A tyrosine on a helix of the target, glutathione S-transferase from Pseudomonadota, lies amid a broad, mostly hydrophobic site edged with arginines. An 80-residue minibinder covers it, chiefly with its second and third helices. All structures and effects on binding here come from computation, not experiment.

Target: MARIGAPPAARDDVVHAVHERIAFCWAHMDSRLSPGSYLLGDALTVLDLYVTVVSRFGPWRARFCEVAPRMAPVVRRVDNEPRLQAFWRERFALE

Starting binder: MARKRFSEMSPEEKLANPGFVEAFREFRPSEEDWAELVRRQPLSAGQRALAEEMLRLLPEISALMLRAVDLAEEARRRAS

The predicted pose of the binder on its target:
């Protein structure tokens, strides 16, 4: 499919660098944690909420799960936490 | 309005999803609010130190994500 008047590739390089820096930060966090059912152990804490919200933003959840394999099952669990379903639906209008 | 499957969207299209952008901009409690919530939780000294380390990293991630939103918004303005 032909394209007309596309911006220079330099913007794509900047966008790519931003996304890779985000991924690097997530990978670093993952290396520091030893999660149980939740990030700090067996109890849901504010850290689980904050990481779940931030990792859910935009296109970044898929990359997050690739680079943070220890945190990934936790954020999926928090996504589906029954106590939080009304909050997720109300605040994020997802799906 | 019909929409693409999420996996078929470009990074720019994902960043332009109004529900995600709006929710992220609204869900930004202050560091003081987060610190208070951590203080109230029955954490061991090791868990607290780890939580504080993570909380120092999350603002950098949030700032990078907002920069990406700004870049996507600018691209949309140029395309209009």
């Amino acid at each position: 499919m032909a394209r007309i008047g596309a911006p220079p590739a330099a913007r794509d390089d900047v966008v790519h660098a931003v996304h890779e820096r985000i991924a690097f930060c997530w990978a670093h966090m993952d290396s520091r944690l030893s999660p149980g059912s939740y990030l700090l152990g067996d109890a849901l804490t504010v850290l689980d909420l904050y990481v779940t919200v931030v990792s859910r933003f935009g296109p970044w959840r898929a990359r997050f799960c690739e680079v943070a394999p220890r945190m990934a099952p936790v954020v999926r669990r928090v996504d589906n936490e029954p106590r939080l379903q009304a909050f997720w639906r109300e605040r994020f209008a997802l799906e | 309005m019909a929409r693409k499957r999420f996996s078929e969207m470009s990074p720019e299209e994902k960043l332009a999803n109004p529900g995600f952008v709006e929710a992220f901009r609204e869900f930004r409690p202050s560091e003081e609010d987060w610190a208070e919530l951590v203080r109230r939780q029955p954490l061991s000294a090791g868990q607290r130190a780890l939580a504080e380390e993570m909380l120092r990293l999350l603002p950098e991630i949030s700032a990078l994500m907002l920069r990406a939103v700004d870049l996507a918004e600018e691209a949309r303005r140029r395309a209009s």

Each design mutates the reference, meaning the best binder so far. Residues are the binder's unless marked as the target's.

## Design 1

L71->A is predicted to be harmful. In helix 3, L71 rests against target V15, which alanine may be too short to cover. The variant has no reliable pose to confirm this.

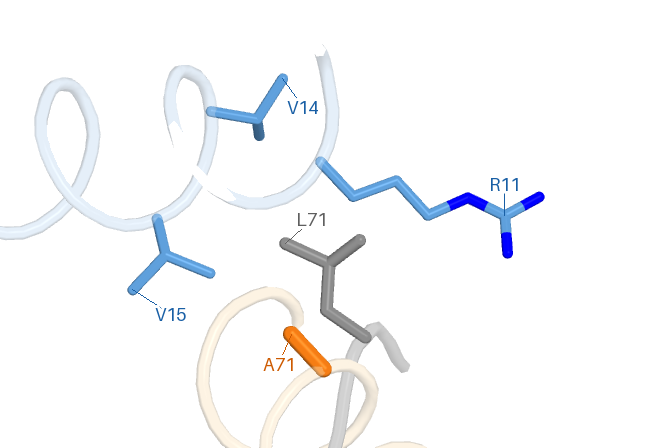
L71->A near target R11, V14 and V15, with the old side chain gray, the new one orange and target residues blue. Dashes in these pictures mark polar contacts in a single prediction; the text follows the consensus of the predictions, so the two can differ.

## Design 2

L57->Y, S62->T and R78->A are predicted to be harmless but bring no gain, so the reference stays. Within helix 3, Y57 keeps leucine's contacts with target H28 and M29 and adds a hydrogen bond to that histidine. T62 remains marginal, and A78 removes a positive charge near target R11.

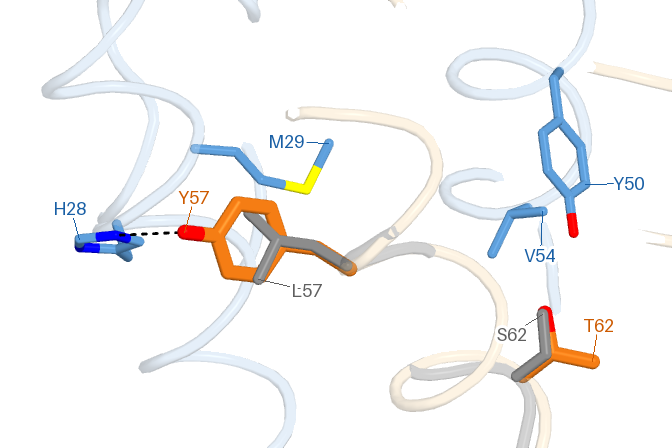
L57->Y and S62->T with target H28, M29, Y50 and V54.

## Design 3

Together, V38->I, L50->R and L57->Y are predicted to be harmful. No dependable pose emerges. L50 lies against target R32, L33 and L40, where arginine could bring charge repulsion, though its effect is not isolated.

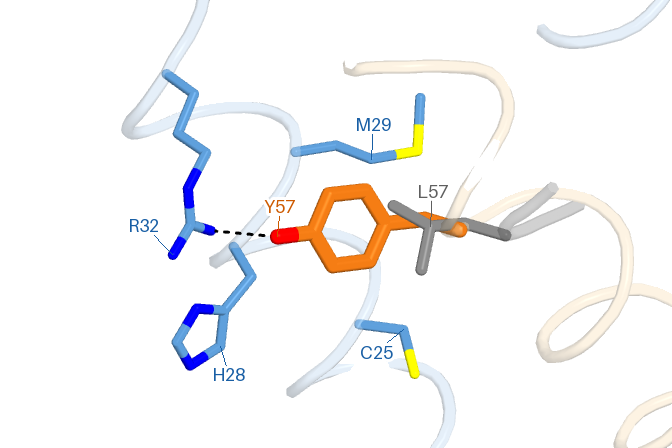
L57->Y with target C25, H28, M29 and R32.

## Design 4

E12->Q, W34->L and L43->I are predicted to be very harmful. In the reference, W34 covers target V46 and Y50, L43 meets target L40, and E12 has no stable partner. Losing the large ring is a plausible cause, but the variant cannot be placed reliably.

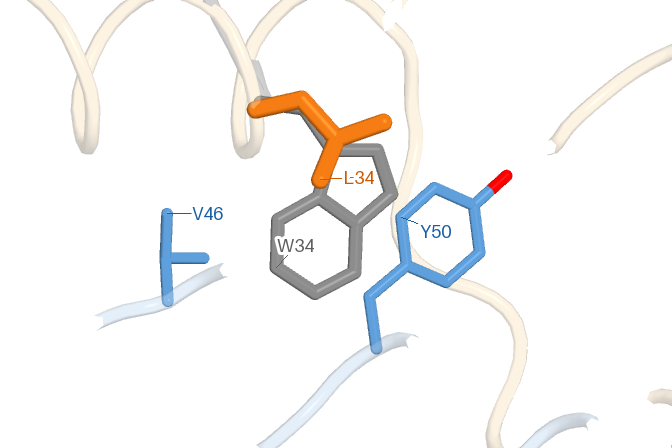
W34->L, laid onto the earlier pose, with target V46 and Y50.

## Design 5

D33->G is predicted to be very helpful and gives the new reference. Neither residue at this helix 2 position holds a target contact. Nearby, however, F27 gains target V54 and F57, and E31 hydrogen-bonds to target Y50, while A23 loses target F92. Glycine may let the helix settle differently.

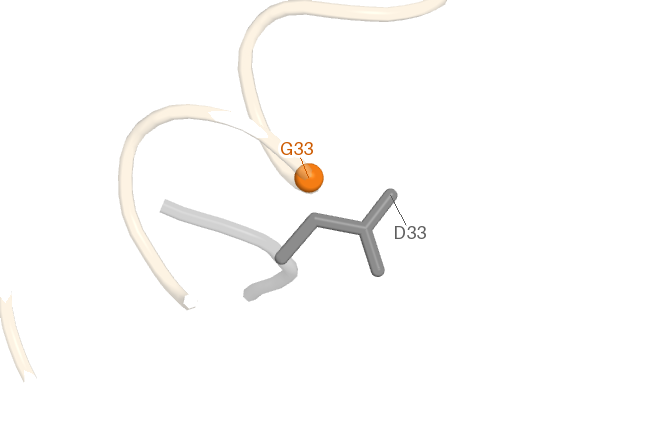
D33->G, with no target residue close enough to draw.

## Design 6

K4->A, F6->W and A68->L are predicted to be helpful, and all three join the reference. In the opening loop, W6 keeps target R56 and F57 and trades target L94 for F92, while position 4 stays peripheral. In helix 3, L68 sits against target V15, V18 and H19, where alanine only grazed the last two. Either larger side chain could explain the gain.

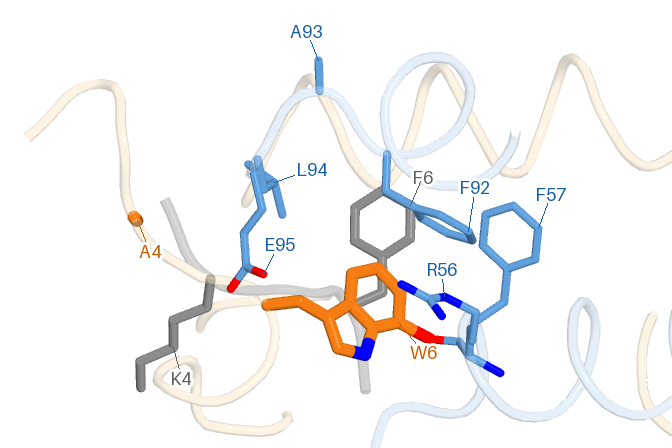
F6->W and K4->A with target R56, F57, F92 and L94.

## Design 7

The combination of E31->K, I61->V and E74->N is predicted to be very harmful. K31 loses the hydrogen bond to target Y50, the shorter V61 no longer reaches target V54, and N74 gives up the salt bridge to target R11. Each loss may contribute.

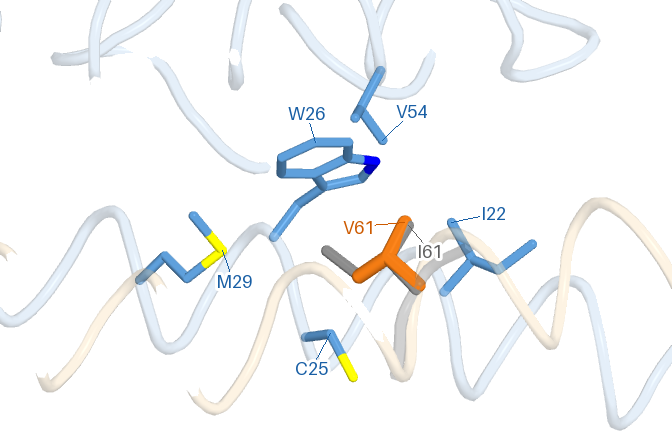
I61->V with target C25, W26 and V54.

## Design 8

W34->I alone is predicted to be very harmful. From helix 2, tryptophan spans target V46, L49, Y50, V53 and F87. Isoleucine retains only the tyrosine, which also loses its hydrogen bond with E31. This patch appears to need a broad ring.

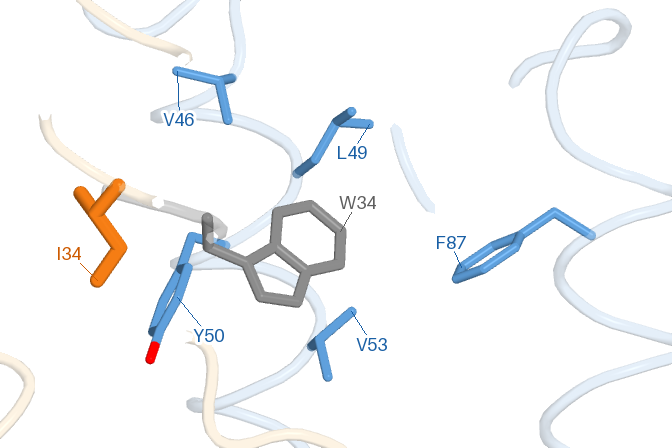
W34->I with target V46, L49, Y50, V53 and F87.

## Design 9

R3->P, E31->P and L58->F are predicted to be very harmful. L58 nestles among target W26, M29, Y50, V51 and V54, whereas phenylalanine meets only target L47 and Y50, suggesting a poor fit. P31 drops the hydrogen bond to target Y50 and may distort helix 2. R3 has little contact to lose.

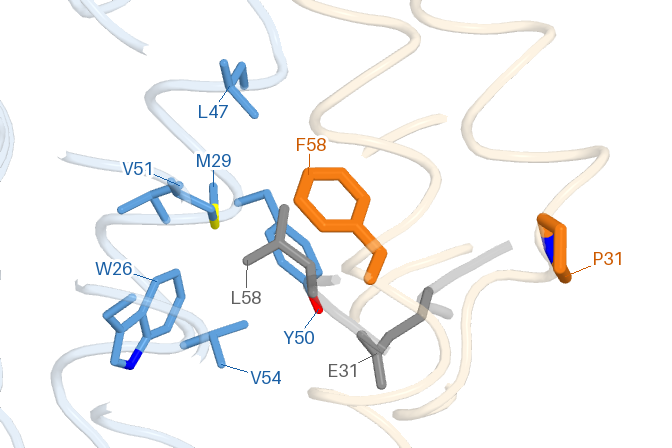
L58->F and E31->P with target W26, M29, L47, Y50, V51 and V54.

## Design 10

Combining A4->S, V38->A and M54->P is predicted to be very harmful. A38 no longer reaches target V46 and L47, while P54 loses target L33 and probably strains helix 3, since proline lacks a backbone hydrogen-bond donor. Position 4 loses only a glancing contact.

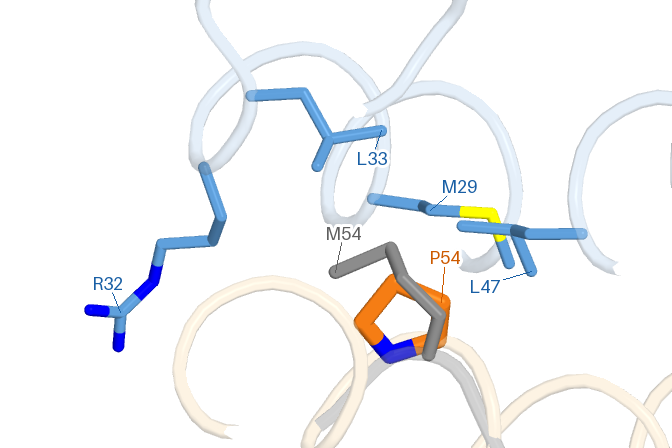
M54->P with target M29, R32, L33 and L47.

## Design 11

A23->S is predicted to be harmless, leaving the reference unchanged. Both side chains touch target F57 from helix 2, so a small polar residue seems tolerated here.

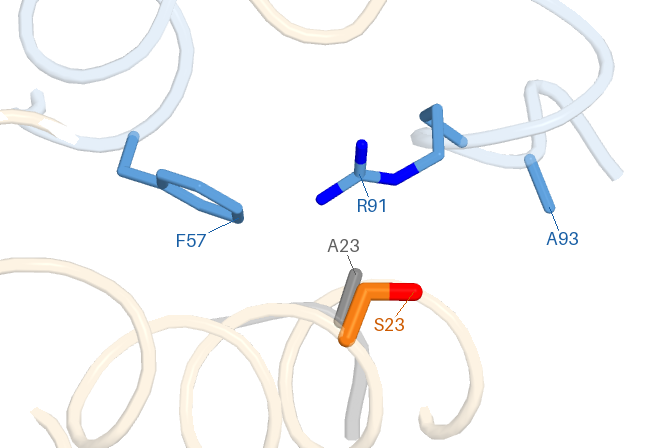
A23->S with target F57, R91 and A93.

## Design 12

The mutation S30->E is predicted to be harmful. S30 has no stable partner, while glutamate brushes target Y50 and its neighbour E31 loses its hydrogen bond and packing there. That disturbance apparently outweighs a new salt bridge from E32 to target R91.

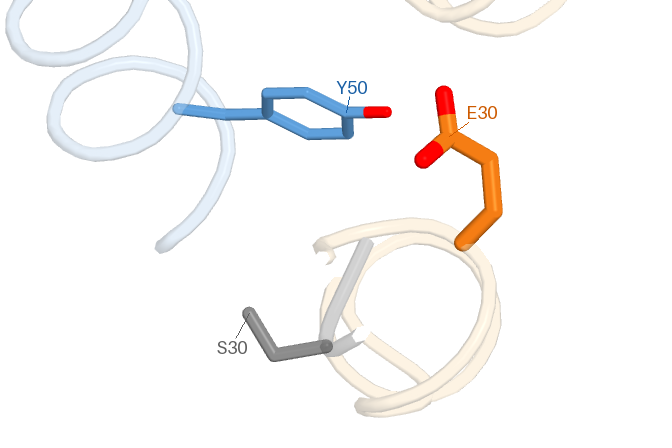
S30->E near target Y50, with the old binder laid onto the new pose.

## Design 13

Q41->E, L50->M and L57->Q are predicted to be very harmful. The contacts do not explain so large a drop. Loop residue E41 packs less but keeps the hydrogen bond to the backbone of target V46, M50 engages target R32, L33 and L40 more fully, and Q57 still meets target M29.

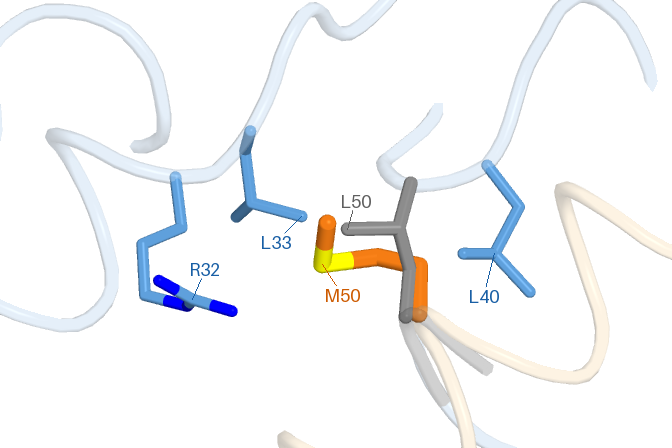
L50->M with target R32, L33 and L40.

## Design 14

As a set, E26->S, E60->K and L68->F are predicted to be harmful. Reversing the charge at position 60 removes the salt bridge to target R21, and F68, despite its bulk, loses target H19. Either could matter, while position 26 stays off the interface.

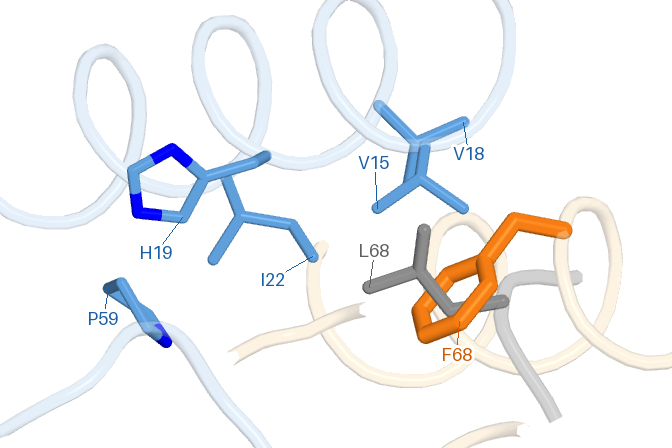
L68->F with target V15, V18 and H19.

## Design 15

On its own, V38->I is predicted to be harmful. Isoleucine keeps valine's contacts with target V46 and L47 and adds target Y50. No lost contact explains the result, though the extra methyl group may crowd this part of helix 2.

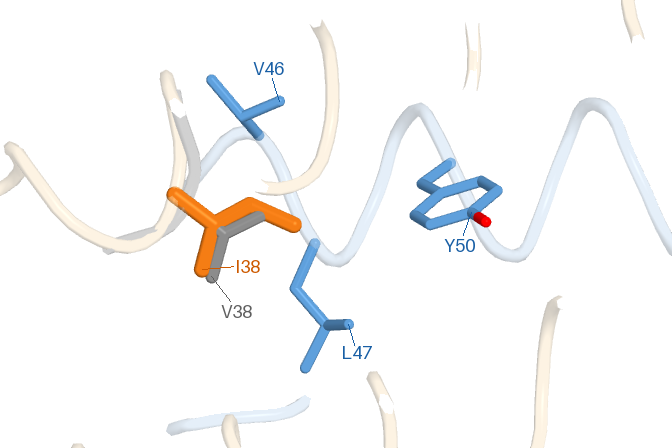
V38->I with target V46, L47 and Y50.

## Design 16

V38->A, L43->K and L68->G are predicted to be very harmful, and the pose becomes uncertain. The original side chains cover target V46 and L47, target L40, and target V15, V18 and H19, respectively. Shrinking two and charging the other probably strips away too much nonpolar packing.

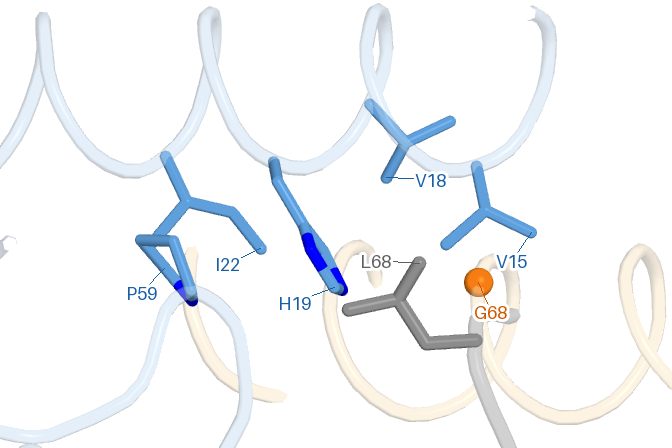
L68->G with target V15, V18 and H19.

## Design 17

N17->D, L64->F and L71->A are predicted to be harmless, with no gain to carry forward. F64 keeps target V18, R21 and I22 and adds target C25, while position 17 has no stable partner. Unlike in design 1, L71 only skims the target in this reference, so alanine may cost less, or F64 may compensate.

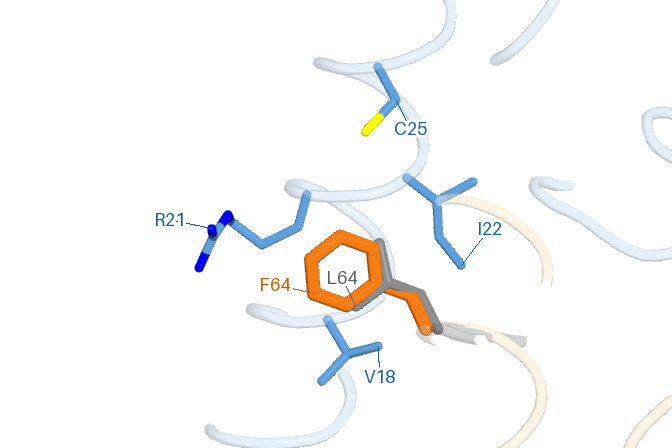
L64->F with target V18, R21, I22 and C25.

## Design 18

L15->W, L37->F and L71->E are predicted to be very harmful. W15 gains target F57, P59 and W60, F37 adds target T45, and E71 forms a salt bridge with target R11. Yet the binder shifts, separating P11, A23 and F27 from target W60, F57 and V54, respectively. The local gains seem to cost overall fit.

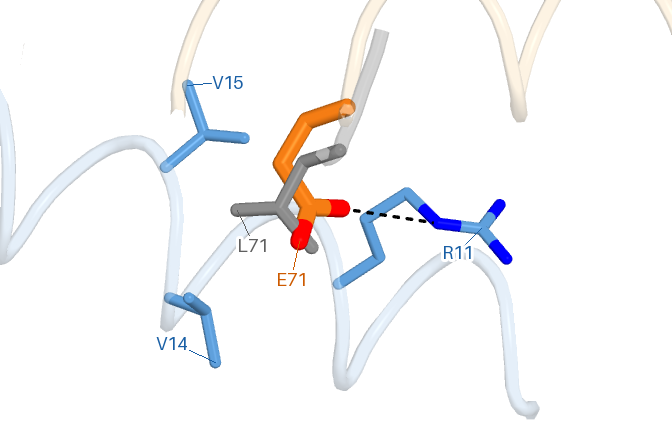
L71->E with target R11, V14 and V15.

## The resulting binder

Design 6 is the best overall, carrying K4->A, F6->W, D33->G and A68->L. It is predicted to bind far better than the start, with a confidently modelled interface.

Final binder: MARARWSEMSPEEKLANPGFVEAFREFRPSEEGWAELVRRQPLSAGQRALAEEMLRLLPEISALMLRLVDLAEEARRRAS

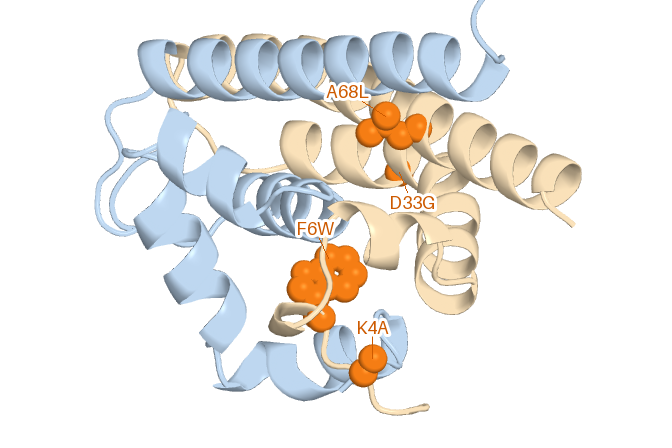
The final complex, with the target pale blue, the binder pale orange and side chains that differ from the start as orange spheres.

## What the target wants

In helix 2, the predictions favor glycine at 33, aromatic F27 and W34 around target Y50, glutamate at 31 to hydrogen-bond with that tyrosine, and valine rather than isoleucine at 38. Single mutations support the choices at 33, 34 and 38. The rest are inferred from contacts and combined mutations.

In helix 3, they favor a nonpolar face of M54, L58, I61, L64 and L68, flanked by acidic E53, E60 and E74 opposite target R32, R21 and R11. In the loops, W6 covers target F57 and F92, Q41 hydrogen-bonds to the target backbone, and L43 covers target L40.

The predictions argue against shrinking the central hydrophobic side chains, placing proline in the contacting helices, replacing paired glutamates with lysine, and adding contacts that unsettle the packing around target Y50, V54 and F57.